An aspartate sits on a helix beside a patch of aromatic and aliphatic side chains, placing a negative charge at the edge of a greasy surface. This site belongs to a lipocalin-like protein from Pedobacter, the target of a 69-residue minibinder.

Target sequence: MSYKLYMILLGFSLLFACKQSLRTEEIEGKWLYQKVEFLRQNPIIITEGEELKADEPYVVFEKSGKAKIVSSGKILSEGTFVLDGDIIRYEEVLPDGQKRAIPFLVKELNAQKLVFETMDQDTKRITAKKIKF

Starting binder: QSLEEIIEILEEMLFIMEYRLFMSPPPDEAAEAVASLTPRELRALYRALKRRLRAYRARRRREQGEAAQ

The two are predicted to dock like this:
């Protein structure tokens, strides 16, 4: 394979990576959790259906860059976010005003579905559906 | 220590457990006890405690309604 052809193939691969970057319009909205999986467990521990419905956890990403996570009708966390490739870089503002950086890895995003993973030792995969405000 | 103070502590523990279940490890040293739980233990304890607290709150609501009559 010639050097020029290899560089062309490498360039095309880089273009594909850029096309799959997250866009704010795609992520903005209210996302109701449908399933939470603890991936580092064997077997995987899954919370879904009635058990998850009892808490109704969801995340909101606003066009303004604000975000919040709600469960059981109470705010668990609120702050701001920015998109960095396929990572949501969430900045939590704690009640005392301190800030905490929390990354979420997006695995899938379309008009009705968001799948993301927590980048912690639990490695939770959260599957959520978009719902109306 | 009153019952109301105990309930407040349990509500704080529930919040910390919810945080780990649905988001990320909670901040600071207050979260260390829940960080040591396995996901199976965490889920079981959270469900049991939440059920008991909901039952208590429902009973208190009935008692307050009866007292207002």

All structures and binding effects here are computed estimates, untested by experiment. Each step edits the baseline, meaning the best binder so far, and edits carry forward only when they improve on it.

## Step 1

What do the loop edits M23G and S24P do to the interaction with the target?

Nothing notable; it is predicted to hold, and the baseline stays. Glycine gives up methionine's packing on target I69, S77, Y90 and F104 but gains a backbone hydrogen bond to K124. The new proline covers target S77 and F104 as well as I102, which may compensate.

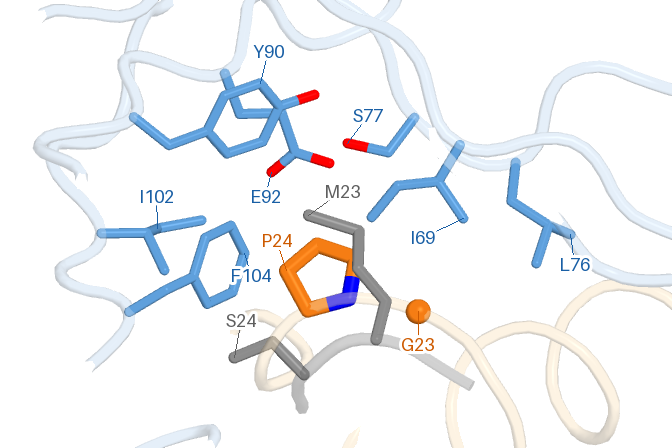
M23G and S24P near target I69, S77 and F104, with old side chains gray, new ones orange and target residues blue. Here and below, any dashes link polar atoms that lie close in one sampled model; the text goes by what most predictions agree on, which may be fewer bonds.

## Step 2

Do L21F in helix 1 and R40E in helix 3 leave binding better or worse than the baseline's?

Worse, by prediction. Phenylalanine rests on target F38 as leucine did, and glutamate lies against target I45, which arginine only grazed. Binder S24 loses target I102, but these small shifts do not clearly explain the decline.

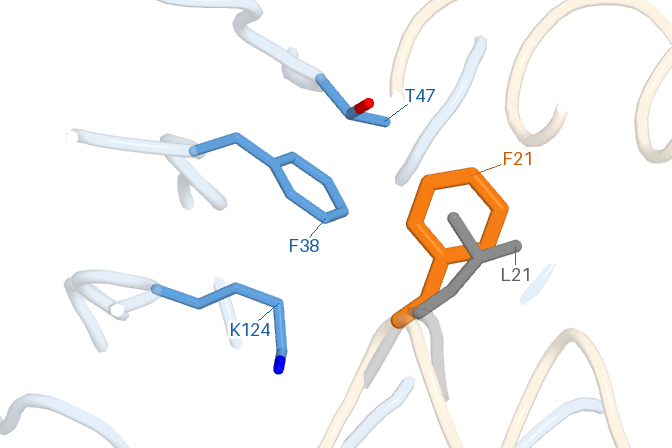
L21F with target F38, T47 and K124.

## Step 3

Do E18S, F22Y, M23G and P26L reduce the binder's affinity?

Yes, predicted affinity falls sharply, and the variant cannot be placed reliably on the target. In the baseline, binder E18 on helix 1 hydrogen-bonds to target S71 and S72. Serine may be too short to do so, though the other helix and loop edits could share the blame.

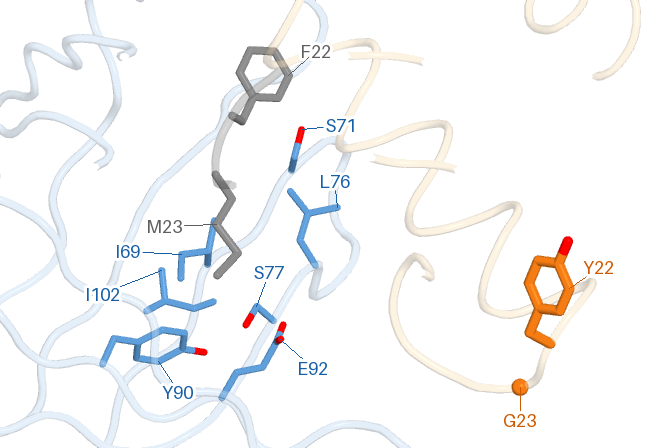
F22Y and M23G overlaid on the baseline pose, near target I69, S71 and L76.

## Step 4

Do Y19S, F22Y, M23G and Y46H make the binder bind better?

No, modeled binding stays about the same. Binder Y22 keeps most of phenylalanine's packing and adds a hydrogen bond to target D55. Possibly offsetting this, binder S19 loses the bonds to target E92 and R100, G23 sheds methionine's packing, and H46 only brushes target D55. Since F22Y and M23G are tolerated here, E18S or P26L looks more suspect in step 3.

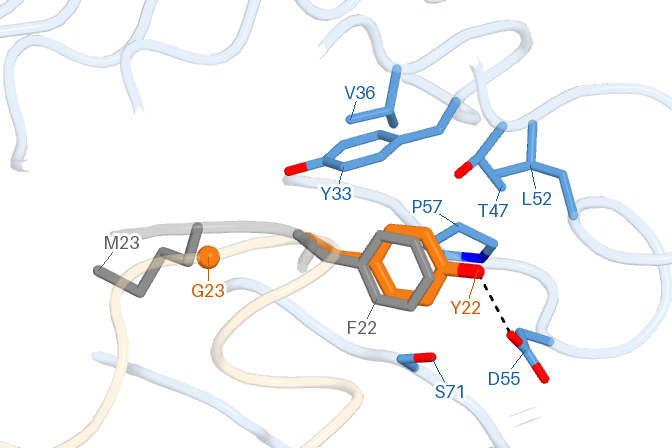
F22Y and M23G with target Y33, V36 and D55.

## Step 5

Does the variant with E18Q, R20M, R43H and Y46R bind less or more avidly than the baseline?

Less avidly, in the model. New polar contacts form: binder Q18 with target D55, H43 with target T47, and R46 with target E51. However, methionine loses binder R20's salt bridge to target D122 and its backbone bond to K124, and binder F22 slips off target V36. These losses may outweigh the gains.

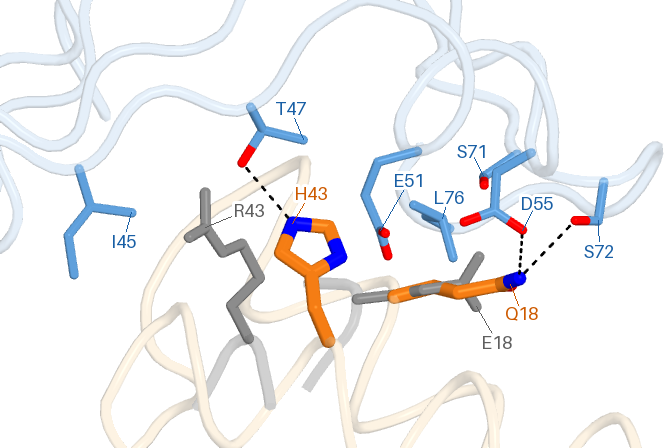
E18Q and R43H with target T47, E51, D55 and S72.

## Step 6

What do F22M and M23E do to the interaction?

They are predicted to loosen it greatly, leaving no dependable bound arrangement. The baseline's F22 ring, at the end of helix 1, nestles among target Y33, V36, L52, P57 and L76. Removing that ring while putting a charge into the neighboring, largely nonpolar contact probably suits this surface poorly.

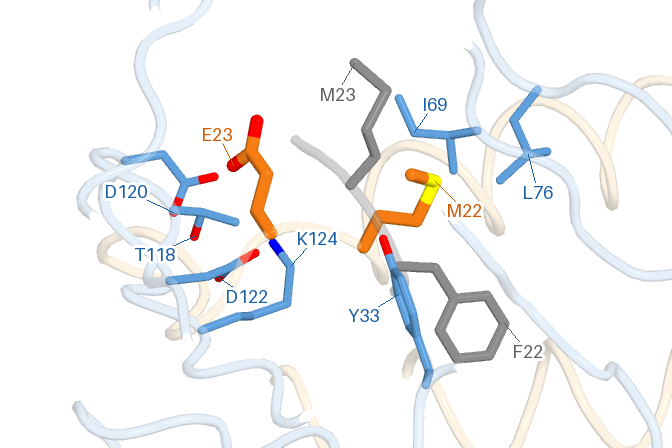
F22M and M23E overlaid on the baseline pose, near target Y33, I69 and L76.

## Step 7

Is binding better or worse with F22Y, S24P, P26R and R43Q?

Predicted binding is better, and all four edits enter the baseline. Binder Y22 stays in its pocket and hydrogen-bonds to target D55. In the loop, P24 adds packing on target T118 and D120 and a backbone bond to R100, while binder R26 forms a salt bridge with target E92. Binder Q43 trades a salt bridge to target E51 for a hydrogen bond to T47. A stiffer, better-anchored loop may help, but no edit can take sole credit.

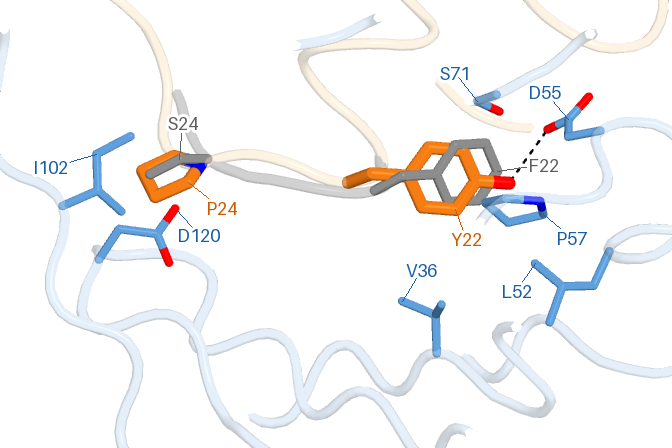
F22Y and S24P with target L52, D55, I102 and D120.

## Step 8

Do E18R, Y19K, R26L and P27L reduce affinity?

Yes, computed affinity drops steeply. Binder R18 lacks glutamate's hydrogen bonds to target S71 and S72. Binder K19 takes over the salt bridge to target E92 that L26 cannot make, but lies near the positive target R100. Binder L27 makes no lasting contact. The lost serine bonds are one plausible cause.

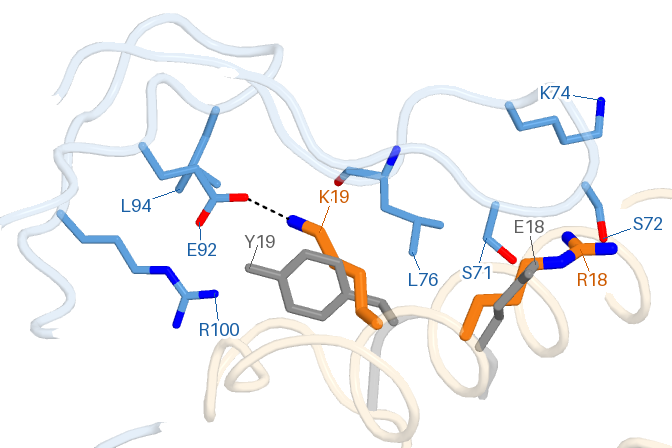
Y19K and E18R with target S71, S72, E92 and R100.

## Step 9

Do L21Y and Y22E improve binding?

No, it is expected to be far worse, and no trustworthy bound structure emerges. Binder L21 had only glancing contacts, whereas Y22 filled the pocket beside target D55. Glutamate there would remove the ring and bring two negative charges together, a likely penalty, though the bulkier Y21 may also contribute.

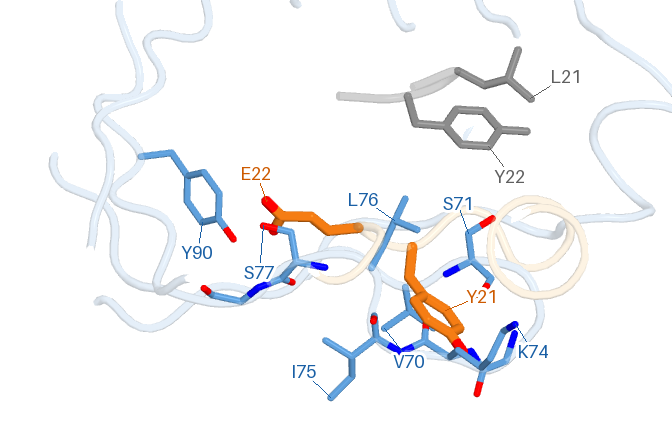
Y22E and L21Y overlaid on the baseline pose, near target S71, L76 and S77.

## Step 10

With Y22R and Q43V, does the binder hold the target less or more avidly?

Less avidly, by prediction. Binder R22 forms a salt bridge with target D55 but loses tyrosine's packing on V36 and L52. Binder V43 touches target T47 without glutamine's hydrogen bond. Charge pairing apparently cannot make up for those combined losses.

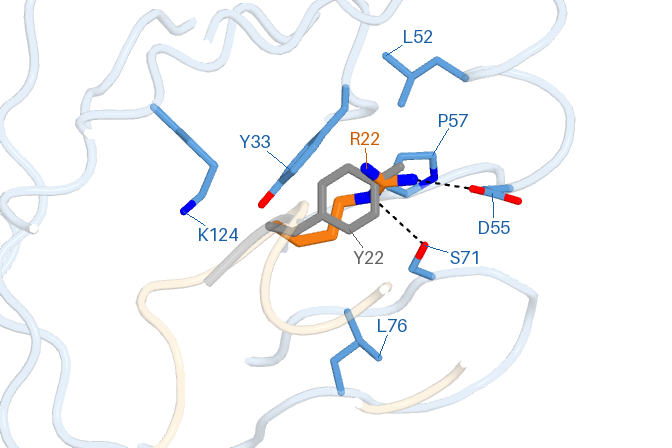
Y22R with target Y33, L52, D55 and P57.

## Step 11

What happens to the interaction with P24K, R26S, R47N and K50W?

It loosens drastically in the model, and the binder's placement becomes uncertain. The loop edits remove the proline lying on target I102 and the arginine paired with target E92. Helix 3 loses its positive side chains facing target E51 and D55. Stripping so many partners from acidic residues may be the problem.

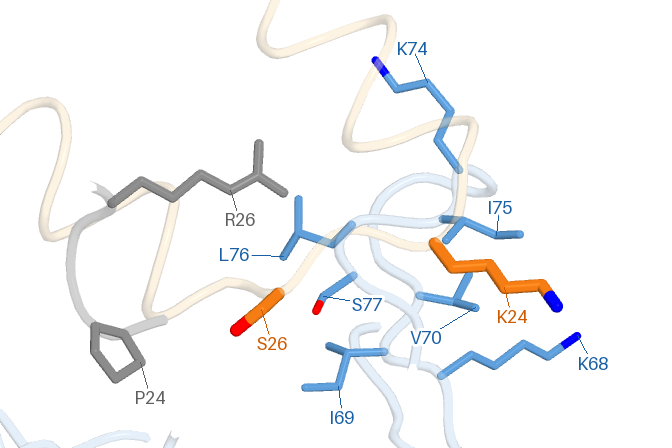
P24K and R26S overlaid on the baseline pose, near target I69, L76 and S77.

## Step 12

Do F15I, R20F, P25M and R40W leave binding better or worse?

Far worse, as modeled. Binder F20 cannot keep the salt bridge to target D122, and loop positions 24 and 25 both lose their backbone bonds to target R100. Binder I15 shifts from target L76 to K74, while W40 stays on target I45. The lost polar anchors seem the likeliest explanation.

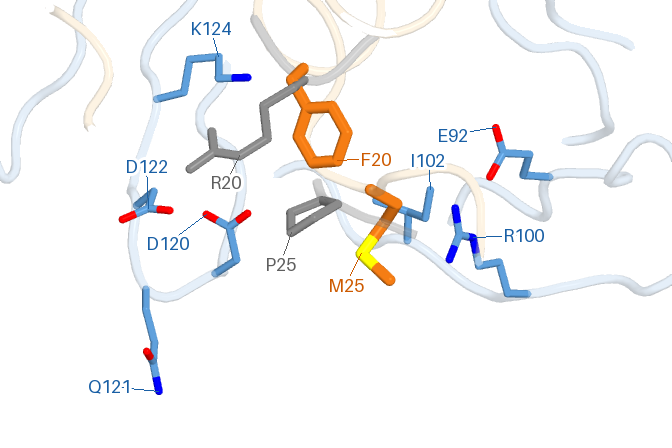
P25M and R20F with target R100, D120, D122 and K124.

## Step 13

Do L21P and Y46S lower affinity?

Yes, the predicted loss is large, with no convincing fit to the target. Proline may distort helix 1 just before binder Y22, which could matter even though leucine made little contact. On helix 3, serine is probably too short to reach target D55 as tyrosine did.

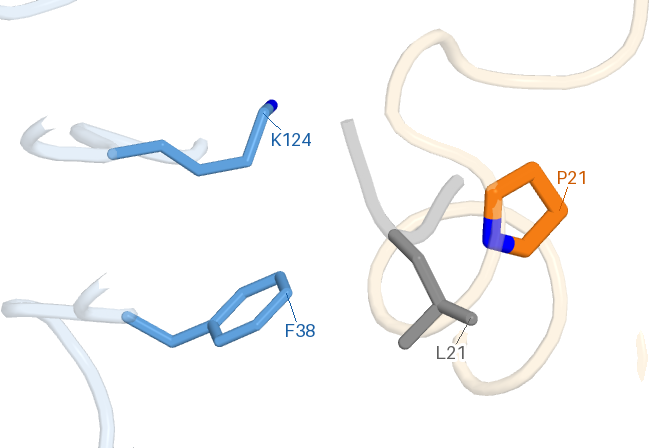
L21P with target F38 and K124.

## Step 14

Does the binder bind better with E18S, P25D, R26H and K50A?

No, computed binding is much worse, and the new contacts cannot be assigned. In the baseline, binder E18 and K50 both bond to target S72, while K50 and R26 pair with target D55 and E92 respectively. The edits probably dismantle these links, and aspartate may also repel target D120.

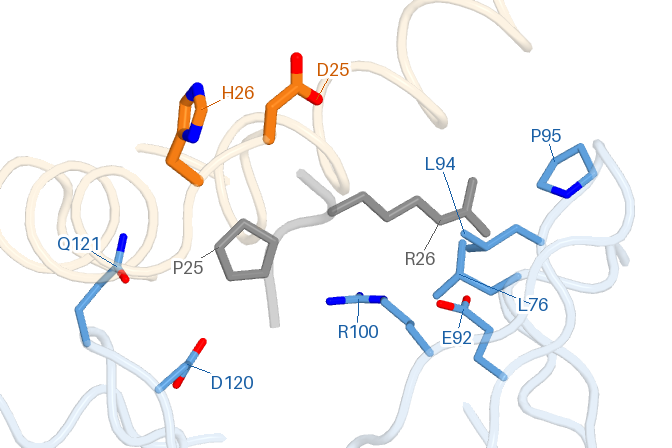
R26H and P25D overlaid on the baseline pose, near target E92, R100 and D120.

## Step 15

Does the variant with P25H, R26I, P39L and R54A bind less or more avidly?

Much less avidly, according to the prediction. The binder's loop loses its backbone bonds to target R100 and its salt bridge to E92. On helix 3, L39 adds packing on target I45, and A54 replaces an arginine that was hardly engaged. The damage therefore seems to lie in the loop.

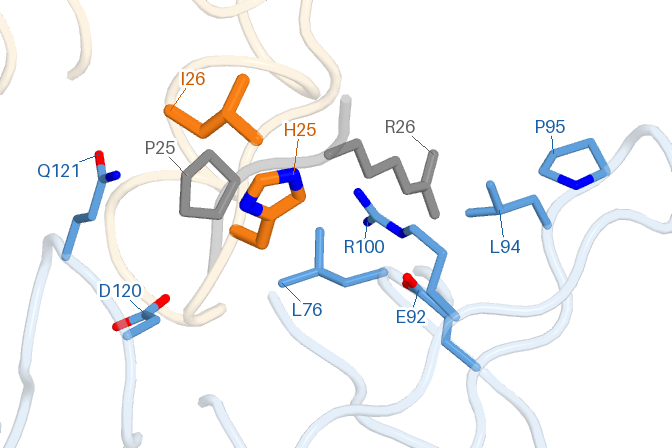
R26I and P25H with target E92, L94, R100 and D120.

## Step 16

How do F15L and P25V affect the interaction?

They are predicted to weaken it severely. Binder L15 only skims target L76, where phenylalanine packed. Binder V25 keeps the backbone bond to target R100 and adds one to D120, but neighboring R26 leaves target L94. The contacts hardly explain so large a drop; losing proline's rigidity may contribute.

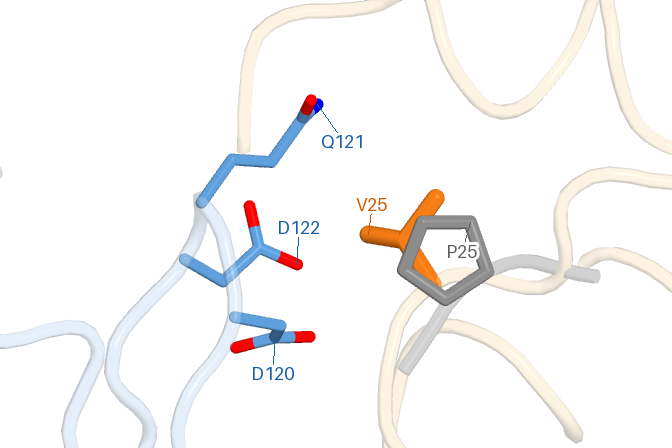
P25V with target D120, Q121 and D122.

## Step 17

Do Y19S and Y46H leave binding better or worse than the baseline's?

Better, in the model, and both edits are kept. Binder H46 preserves the hydrogen bond to target D55, while S19 gives up tyrosine's bonds to target E92 and R100. Binder Y22 regains a backbone bond to target Y33, and F15 adds packing on target K74. Both edits also appeared in step 4 without a net gain. Perhaps binder R26, now serving target E92, makes Y19 dispensable.

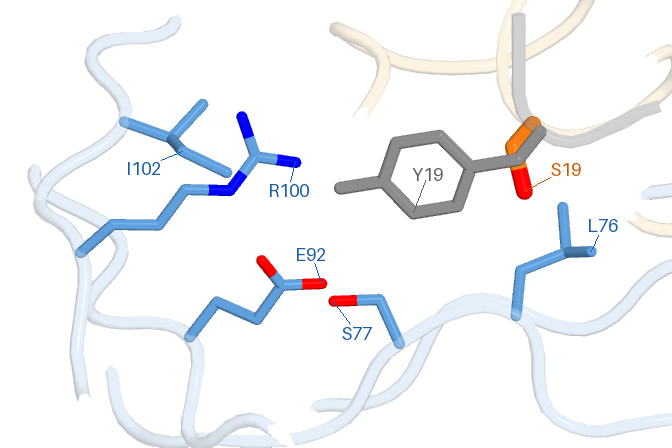
Y19S with target L76, E92 and R100.

## What the target wants

The best design comes from step 17 and carries Y19S, F22Y, S24P, P26R, R43Q and Y46H. It is predicted to bind far better than the start, with a confidently modeled interface.

Final binder: QSLEEIIEILEEMLFIMESRLYMPPRPDEAAEAVASLTPRELQALHRALKRRLRAYRARRRREQGEAAQ

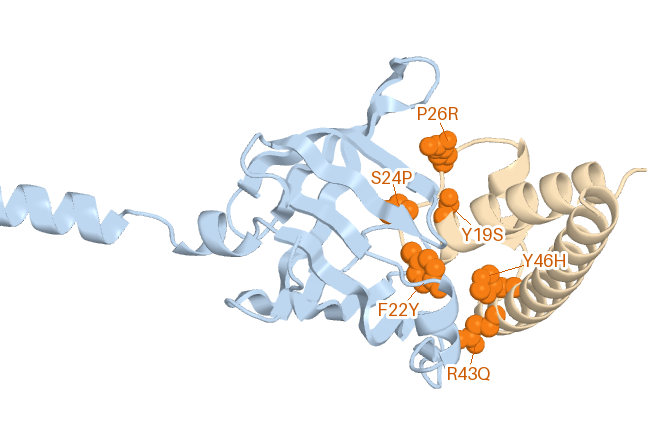
The final complex, with the target pale blue, the binder pale orange and side chains that differ from the start as orange spheres.

Every step combines edits, so preferences at single positions are inferences. The predictions favor an aromatic ring at binder position 22, filling the pocket of target Y33, V36, L52, P57 and L76; tyrosine also reaches target D55. Along helix 1, they favor F15 against target L76, E18 bonded to target S71 and S72, and R20 paired with target D122.

In the binder's loop, they favor prolines at 24 and 25, whose backbones bond to target R100, and arginine at 26 facing target E92. On helix 3, they favor polar partners: Q43 for target T47, H46 and K50 for target D55, and R47 for target E51. Binder positions 19 and 23 can accept small residues when their neighbors suit.

The predictions argue against a charged or nonaromatic residue at binder position 22, proline at 21, and replacing E18, R20, P25, R26 or K50. New contacts that come at the expense of these anchors accompany weaker predicted binding.